Designing a minibinder against an Armatimonadota HEAT repeat domain-containing protein

The target is a HEAT repeat domain-containing protein from an Armatimonadota bacterium.

Target sequence: MSRQYIEGSGLSLERLTEGVPEDGRYYLLQDSKVVGVFDSQEEAQAAYHQLCLSYWNKMLVSEDPHARVKAARGLLRRNRTHRVALETLAAHGDPKERSYAAESLKRLDRQPPAAG

Starting binder: MSERDIRDHVPLLRYLVKRENGGISKIEIDVLDRFRELLFANGTKAEVEELVKGLSEKVRDMIINAYQFLVAYAARQ

The predicted pose of the binder on its target:
Amino acid sequence: MSRQYIEGSGLSLERLTEGVPEDGRYYLLQDSKVVGVFDSQEEAQAAYHQLCLSYWNKMLVSEDPHARVKAARGLLRRNRTHRVALETLAAHGDPKERSYAAESLKRLDRQPPAAG
Amino acid sequence: MSERDIRDHVPLLRYLVKRENGGISKIEIDVLDRFRELLFANGTKAEVEELVKGLSEKVRDMIINAYQFLVAYAARQ
């Protein structure tokens, strides 16, 4: 059985392989419950990604700064200009992350308004 | 409910029970085998609830949730 997951989230995307009849289906799990079944890897990945984004956004407001940093890292992989994630790394990231995030925020603040 | 859906979901459910409890008992394995037979026989929710009565609340909930998902999934197909 192959598996993608975020540790501690209750989220995983799993494909049945060995130990069951082959069928190629993808199972999206949340808190050990099946919440989606997909024949297509593309559909499964899209649904899983949306649940991951929802989880990371929720963890950005966690009382635990370590959880907030993990969420910020996950969000920045997808959206390198995510302001709240950058602010989180600037406050609580490791020294390299704090420096990177502070510089990124300066660049965002200097960007001219979009043309109207 | 299709043979494919039952064939795929019951092994997944067994894996999830084993993962969540750090193992799976012979009683739980026997209940899951009977659950599979009940699904093939188009068993009702009430029959599933009776089948799982002797199990922990966590494992009962896992099996009942799997039943409800399969029924809802089959209705959308």

All structures and binding effects described here are computed predictions, not measurements.

Round 1 makes Arg4Val + Tyr15Phe in the binder's first helix, and predicted binding goes down. The substitutions remove a positive charge and a hydroxyl. Neither design can be placed reliably on the target, so contacts cannot explain the result. The starting design remains the parent, the best design so far.

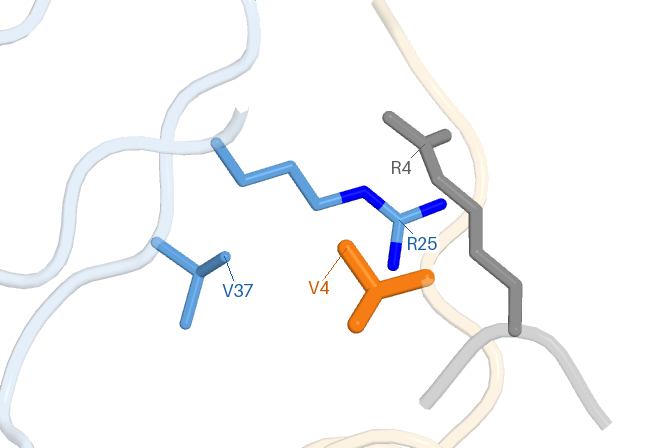
Arg4Val near target Arg25 and Val37, with the old binder laid onto the new pose, the old side chain gray, the new one orange and target residues blue. Dashes in these pictures mark polar contacts in a single prediction; some don't hold up in repeat predictions, and the text doesn't count them.

If we introduce Leu16Tyr in round 2, the prediction is looser binding. A larger, aromatic side chain replaces leucine on helix 1, but there is still no dependable pose to interpret. The substitution is dropped.

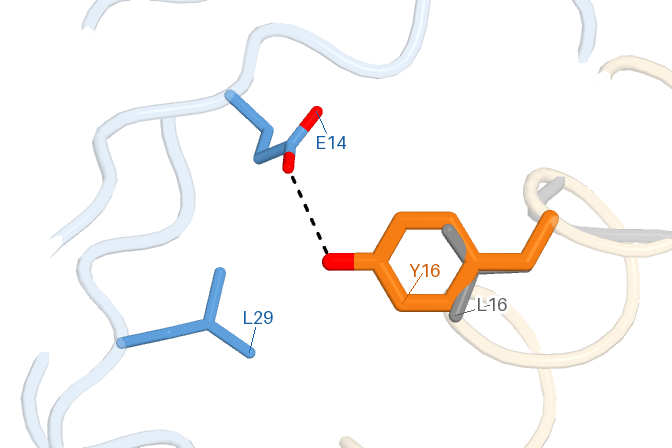
Leu16Tyr near target Glu14 and Leu29, with the old binder laid onto the new pose.

In round 3, the modelled interaction between the target and the Asp8Ser + Asn65His variant benefits greatly. A well-defined pose appears, in which Ser8 hydrogen bonds to target Asp23, while His65, on helix 4, rests against target Lys33 and hydrogen bonds to the backbone of target Val34. Serine plausibly removes a repulsion between two aspartates, although this round cannot separate the substitutions. Both are carried forward.

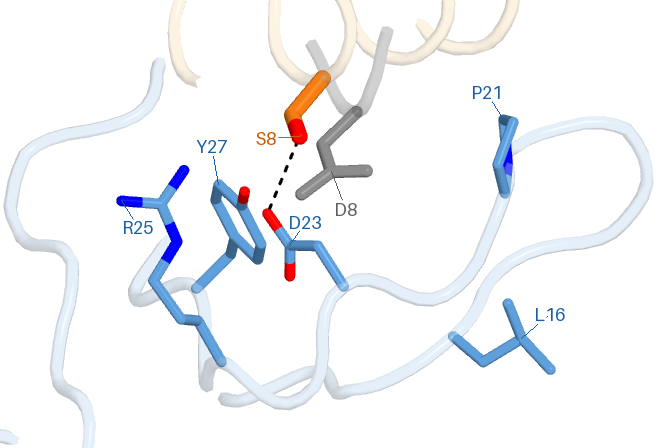
Asp8Ser among target Leu16, Pro21, Asp23, Arg25 and Tyr27.

In the Arg4Lys + Phe69Met variant of round 4, the predicted interaction is greatly weakened. In the parent, Arg4 lies against target Arg25 and hydrogen bonds to the backbone of target Asp23, while Phe69 covers the target strand from Val34 to Val37. The variant has no reliable pose. A flexible methionine may cover that strand less well than a flat ring, but either substitution could be responsible.

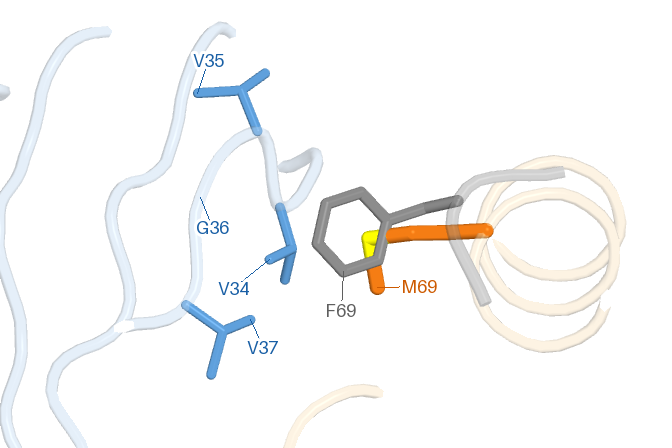
Phe69Met beside target Val34, Val35, Gly36 and Val37.

Round 5 brings Asp5Arg + His65Ile, and predicted binding goes down sharply. The parent's Asp5 forms a salt bridge with target Arg25, so arginine here would be expected to turn attraction into repulsion. Isoleucine also lacks the polar side chain with which His65 bonds to the target backbone. The pose becomes uncertain, and the parent stays.

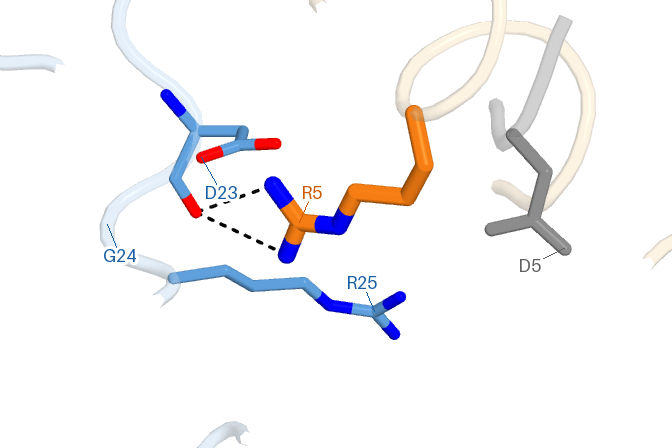
Asp5Arg near target Asp23, Gly24 and Arg25.

If we introduce Asp5Trp + Arg19Leu in round 6, we see much looser predicted binding. Neither new side chain can form the parent's salt bridges, from Asp5 to target Arg25 and from Arg19 to target Glu14, and no clear pose survives. Those losses probably outweigh any relief from removing a positive charge near target Arg3.

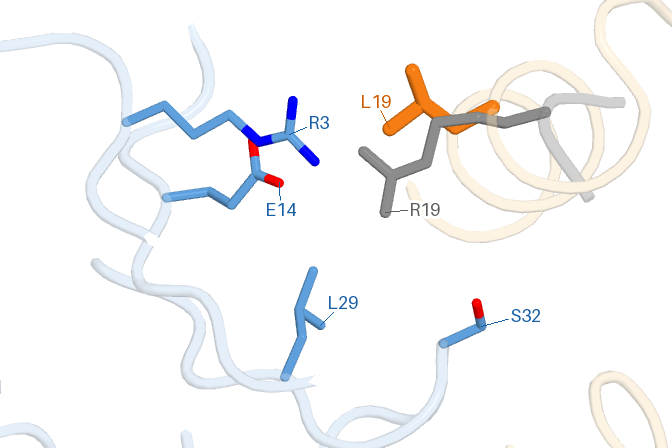
Arg19Leu near target Arg3, Glu14, Leu29 and Ser32.

In round 7, the computed interaction between the target and the Glu20Pro + Tyr73Lys variant suffers. Pro20 gives up the hydrogen bond and packing with target Ser32 and may disturb helix 1. Lys73 trades packing against target Val37 for a positive charge beside target Arg25. A new hydrogen bond from binder Ser8 to that arginine apparently does not compensate, and the pair is dropped.

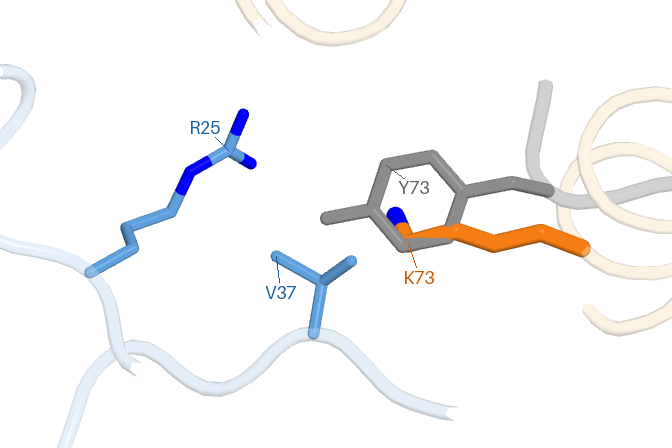
Tyr73Lys near target Arg25 and Val37.

In the Tyr15Lys + His65Asn variant of round 8, the predicted interaction is roughly preserved. Tyr15 lies against target Val20, whereas Lys15 only grazes target Met1. Asn65 still touches target Lys33 but lacks the backbone hydrogen bond. Elsewhere, binder Met62 meets target Ser32 and binder Pro11 leaves target Pro21. Because position 65 reverts at no evident cost, Ser8 probably supplies most of the gain in round 3, though Lys15 clouds the comparison. The parent is retained.

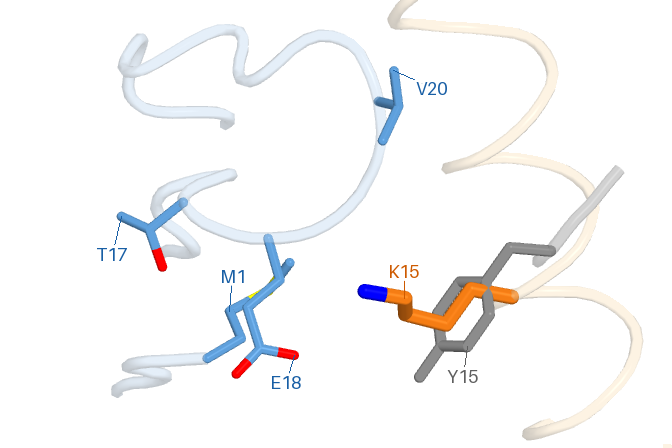
Tyr15Lys near target Met1, Thr17, Glu18 and Val20.

Round 9 tests Asp61Ile + Phe69Tyr, and predicted binding goes down. Isoleucine cannot keep the salt bridge from Asp61 to target Lys33, and tyrosine adds a hydroxyl that may be awkward over the target's valine-rich strand. The variant's pose is too uncertain to tell which matters more.

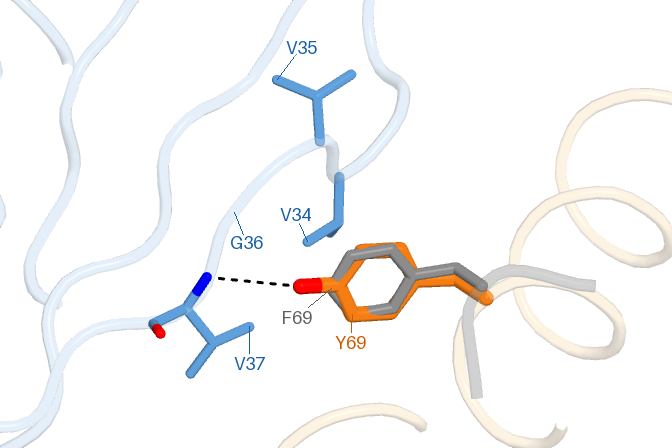
Phe69Tyr beside the target strand from Val34 to Val37.

If we introduce Tyr73Leu alone in round 10, predicted binding holds about steady. Leucine loses the ring's contact with target Val37, while binder Leu12 gains one with target Val34. The tyrosine's packing thus seems dispensable or easily offset. With no gain, the parent keeps Tyr73.

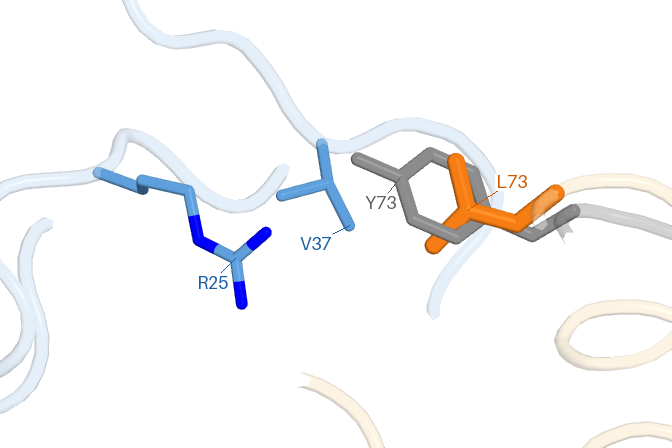
Tyr73Leu near target Arg25 and Val37.

In round 11, the modelled interaction between the target and the Arg4Ser + Asp61Met variant suffers. The short Ser4 loses the hydrogen bond to the backbone of target Asp23 and only brushes target Arg25. Met61 forfeits the salt bridge to target Lys33 and finds no lasting contact. Either polar loss could account for the decline, and neither substitution is kept.

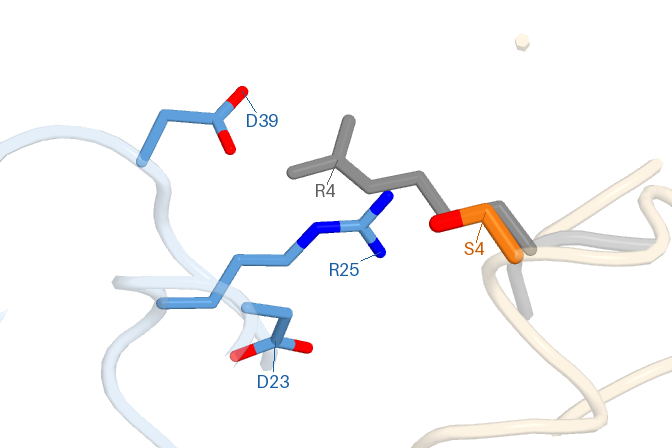
Arg4Ser near target Asp23, Arg25 and Asp39.

In the Pro11Tyr variant of round 12, the predicted interaction is strengthened. Proline touches target Pro21, whereas tyrosine spreads across target Leu16, Gly19 and Val20. The larger ring probably covers this strand and loop better, and removing proline may also steady helix 1. Nearby, binder Arg7 gains a salt bridge to target Glu22, and binder Leu16 reaches target Ser32. Binder Tyr15 leaves target Val20, and binder Arg4 exchanges its hydrogen bond and earlier packing for packing against target Asp23. This variant becomes the parent.

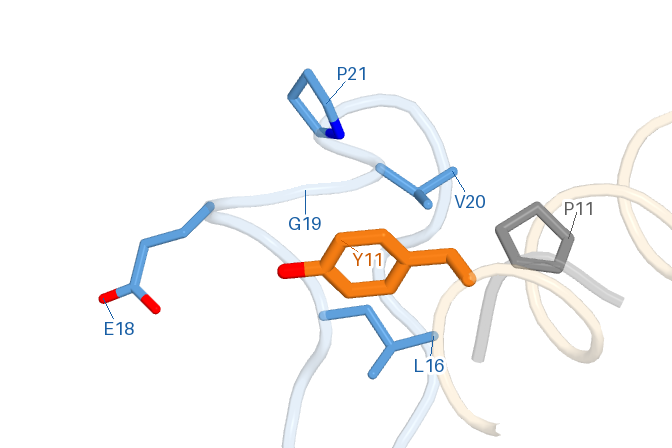
Pro11Tyr among target Leu16, Glu18, Gly19, Val20 and Pro21.

Round 13 makes Asp61Asn + Phe69Ile, and predicted binding goes down. Asparagine has about the size of aspartate but no charge, and the salt bridge to target Lys33 disappears. Ile69 merely skims target Val34, where phenylalanine spans the strand, and binder Tyr73 loses a hydrogen bond to target Arg25. Both charge and ring shape may matter. The parent stays.

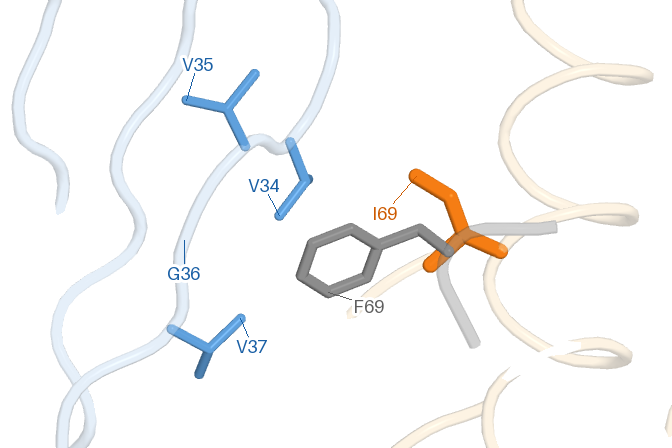
Phe69Ile beside target Val34, Val35, Gly36 and Val37.

If we introduce Ser8Asp + Glu20Asp in round 14, the prediction is looser binding. Asp8 loses the hydrogen bond to target Asp23 and sits against the nonpolar target Leu16, displacing or coinciding with the loss of binder Leu12's contact there. Asp20 keeps the glutamate's contacts with target Ser32. That makes position 8 the likelier cause, in line with round 3. The pair is dropped.

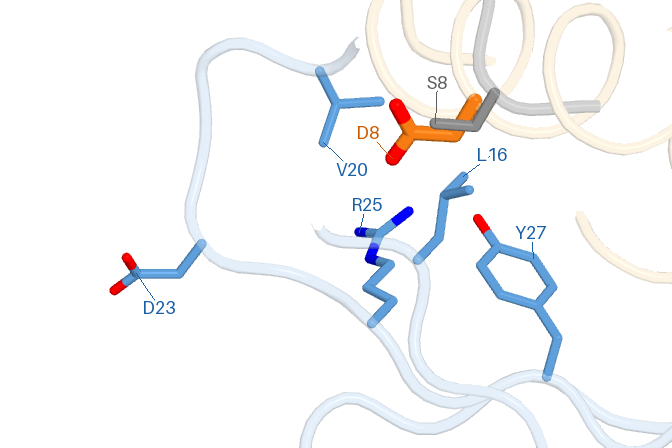
Ser8Asp among target Leu16, Val20, Asp23, Arg25 and Tyr27.

In round 15, the computed interaction between the target and the Arg4Gln + Tyr73Glu variant is essentially unaffected. Gln4 leaves target Asp23, removes a like charge near target Arg25 and hydrogen bonds to the backbone of target Glu22. Glu73 loses the tyrosine's contacts with target Arg25 and Val37, while binder Tyr11 and Tyr15 engage target Glu18 and Glu14, respectively. Gains and losses may cancel, and the parent is retained.

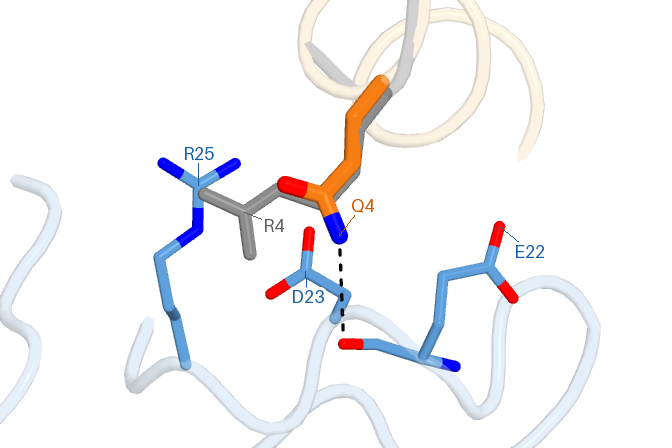
Arg4Gln near target Glu22, Asp23 and Arg25.

In the Leu12Val + Tyr15Lys variant of round 16, the predicted interaction is strengthened. Val12 keeps leucine's packing against target Leu16 and Tyr27. Where Tyr15 hardly reaches target Arg3 and Glu14, Lys15 forms salt bridges with target Glu14 and Glu18. Binder Tyr11 shifts from target Val20 to Glu18, and binder Leu16 adds contact with target Lys33. The salt bridges are a plausible cause, but Lys15 makes neither in round 8, so they may depend on neighbors such as Tyr11 or Val12. Both substitutions are kept.

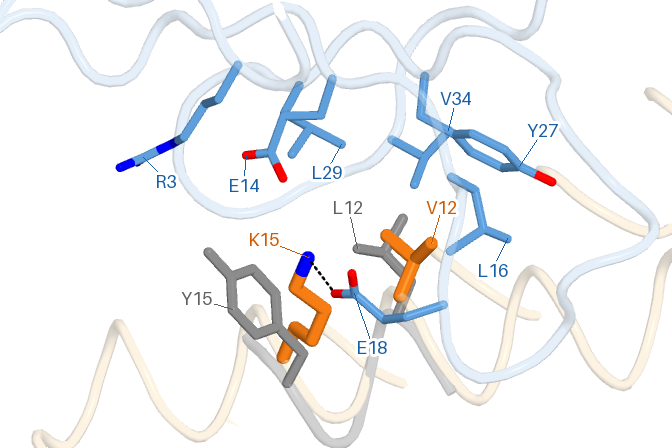
Leu12Val + Tyr15Lys near target Glu14, Leu16, Glu18 and Tyr27.

The best design overall is this one, carrying Asp8Ser + Pro11Tyr + Leu12Val + Tyr15Lys + Asn65His. Its interface is modelled with confidence, and its predicted binding is far better than that of the starting binder.

Final binder: MSERDIRSHVYVLRKLVKRENGGISKIEIDVLDRFRELLFANGTKAEVEELVKGLSEKVRDMIIHAYQFLVAYAARQ

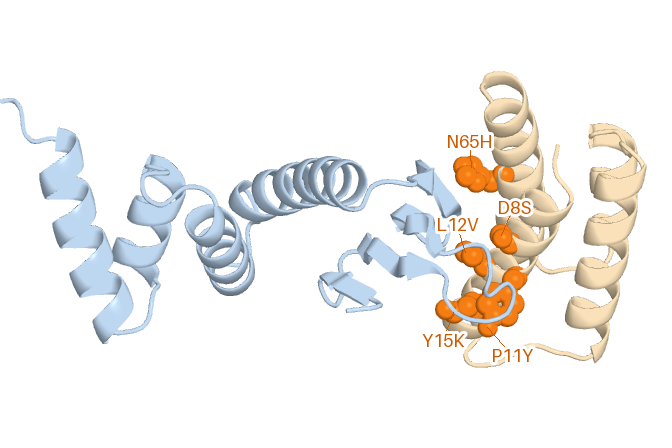
The whole final complex, with the target pale blue, the binder pale orange and side chains that differ from the start as orange spheres.

The predictions favor a binder that meets this target's strands and loops with helices 1 and 4. On helix 1, they favor a small, neutral hydrogen-bonding residue at position 8 facing target Asp23, and a tyrosine at 11, the only gain traced to a single substitution. Valine at 12, against target Leu16 and Tyr27, does well together with lysine at 15, by target Glu14 and Glu18.

Binder Asp5, Arg19 and Asp61 complement the charges of target Arg25, Glu14 and Lys33, while binder Glu20 hydrogen bonds to target Ser32 and binder Phe69 covers the valine-rich strand. Every variant replacing one of these has weaker predicted binding, though always with another substitution alongside. Binder positions 65 and 73 look more tolerant, and position 4 accepts glutamine in the pairing tried. The predictions argue against aspartate at 8, proline at 11 or 20, removing or reversing the paired charges, and exchanging Phe69 for methionine, isoleucine or even tyrosine.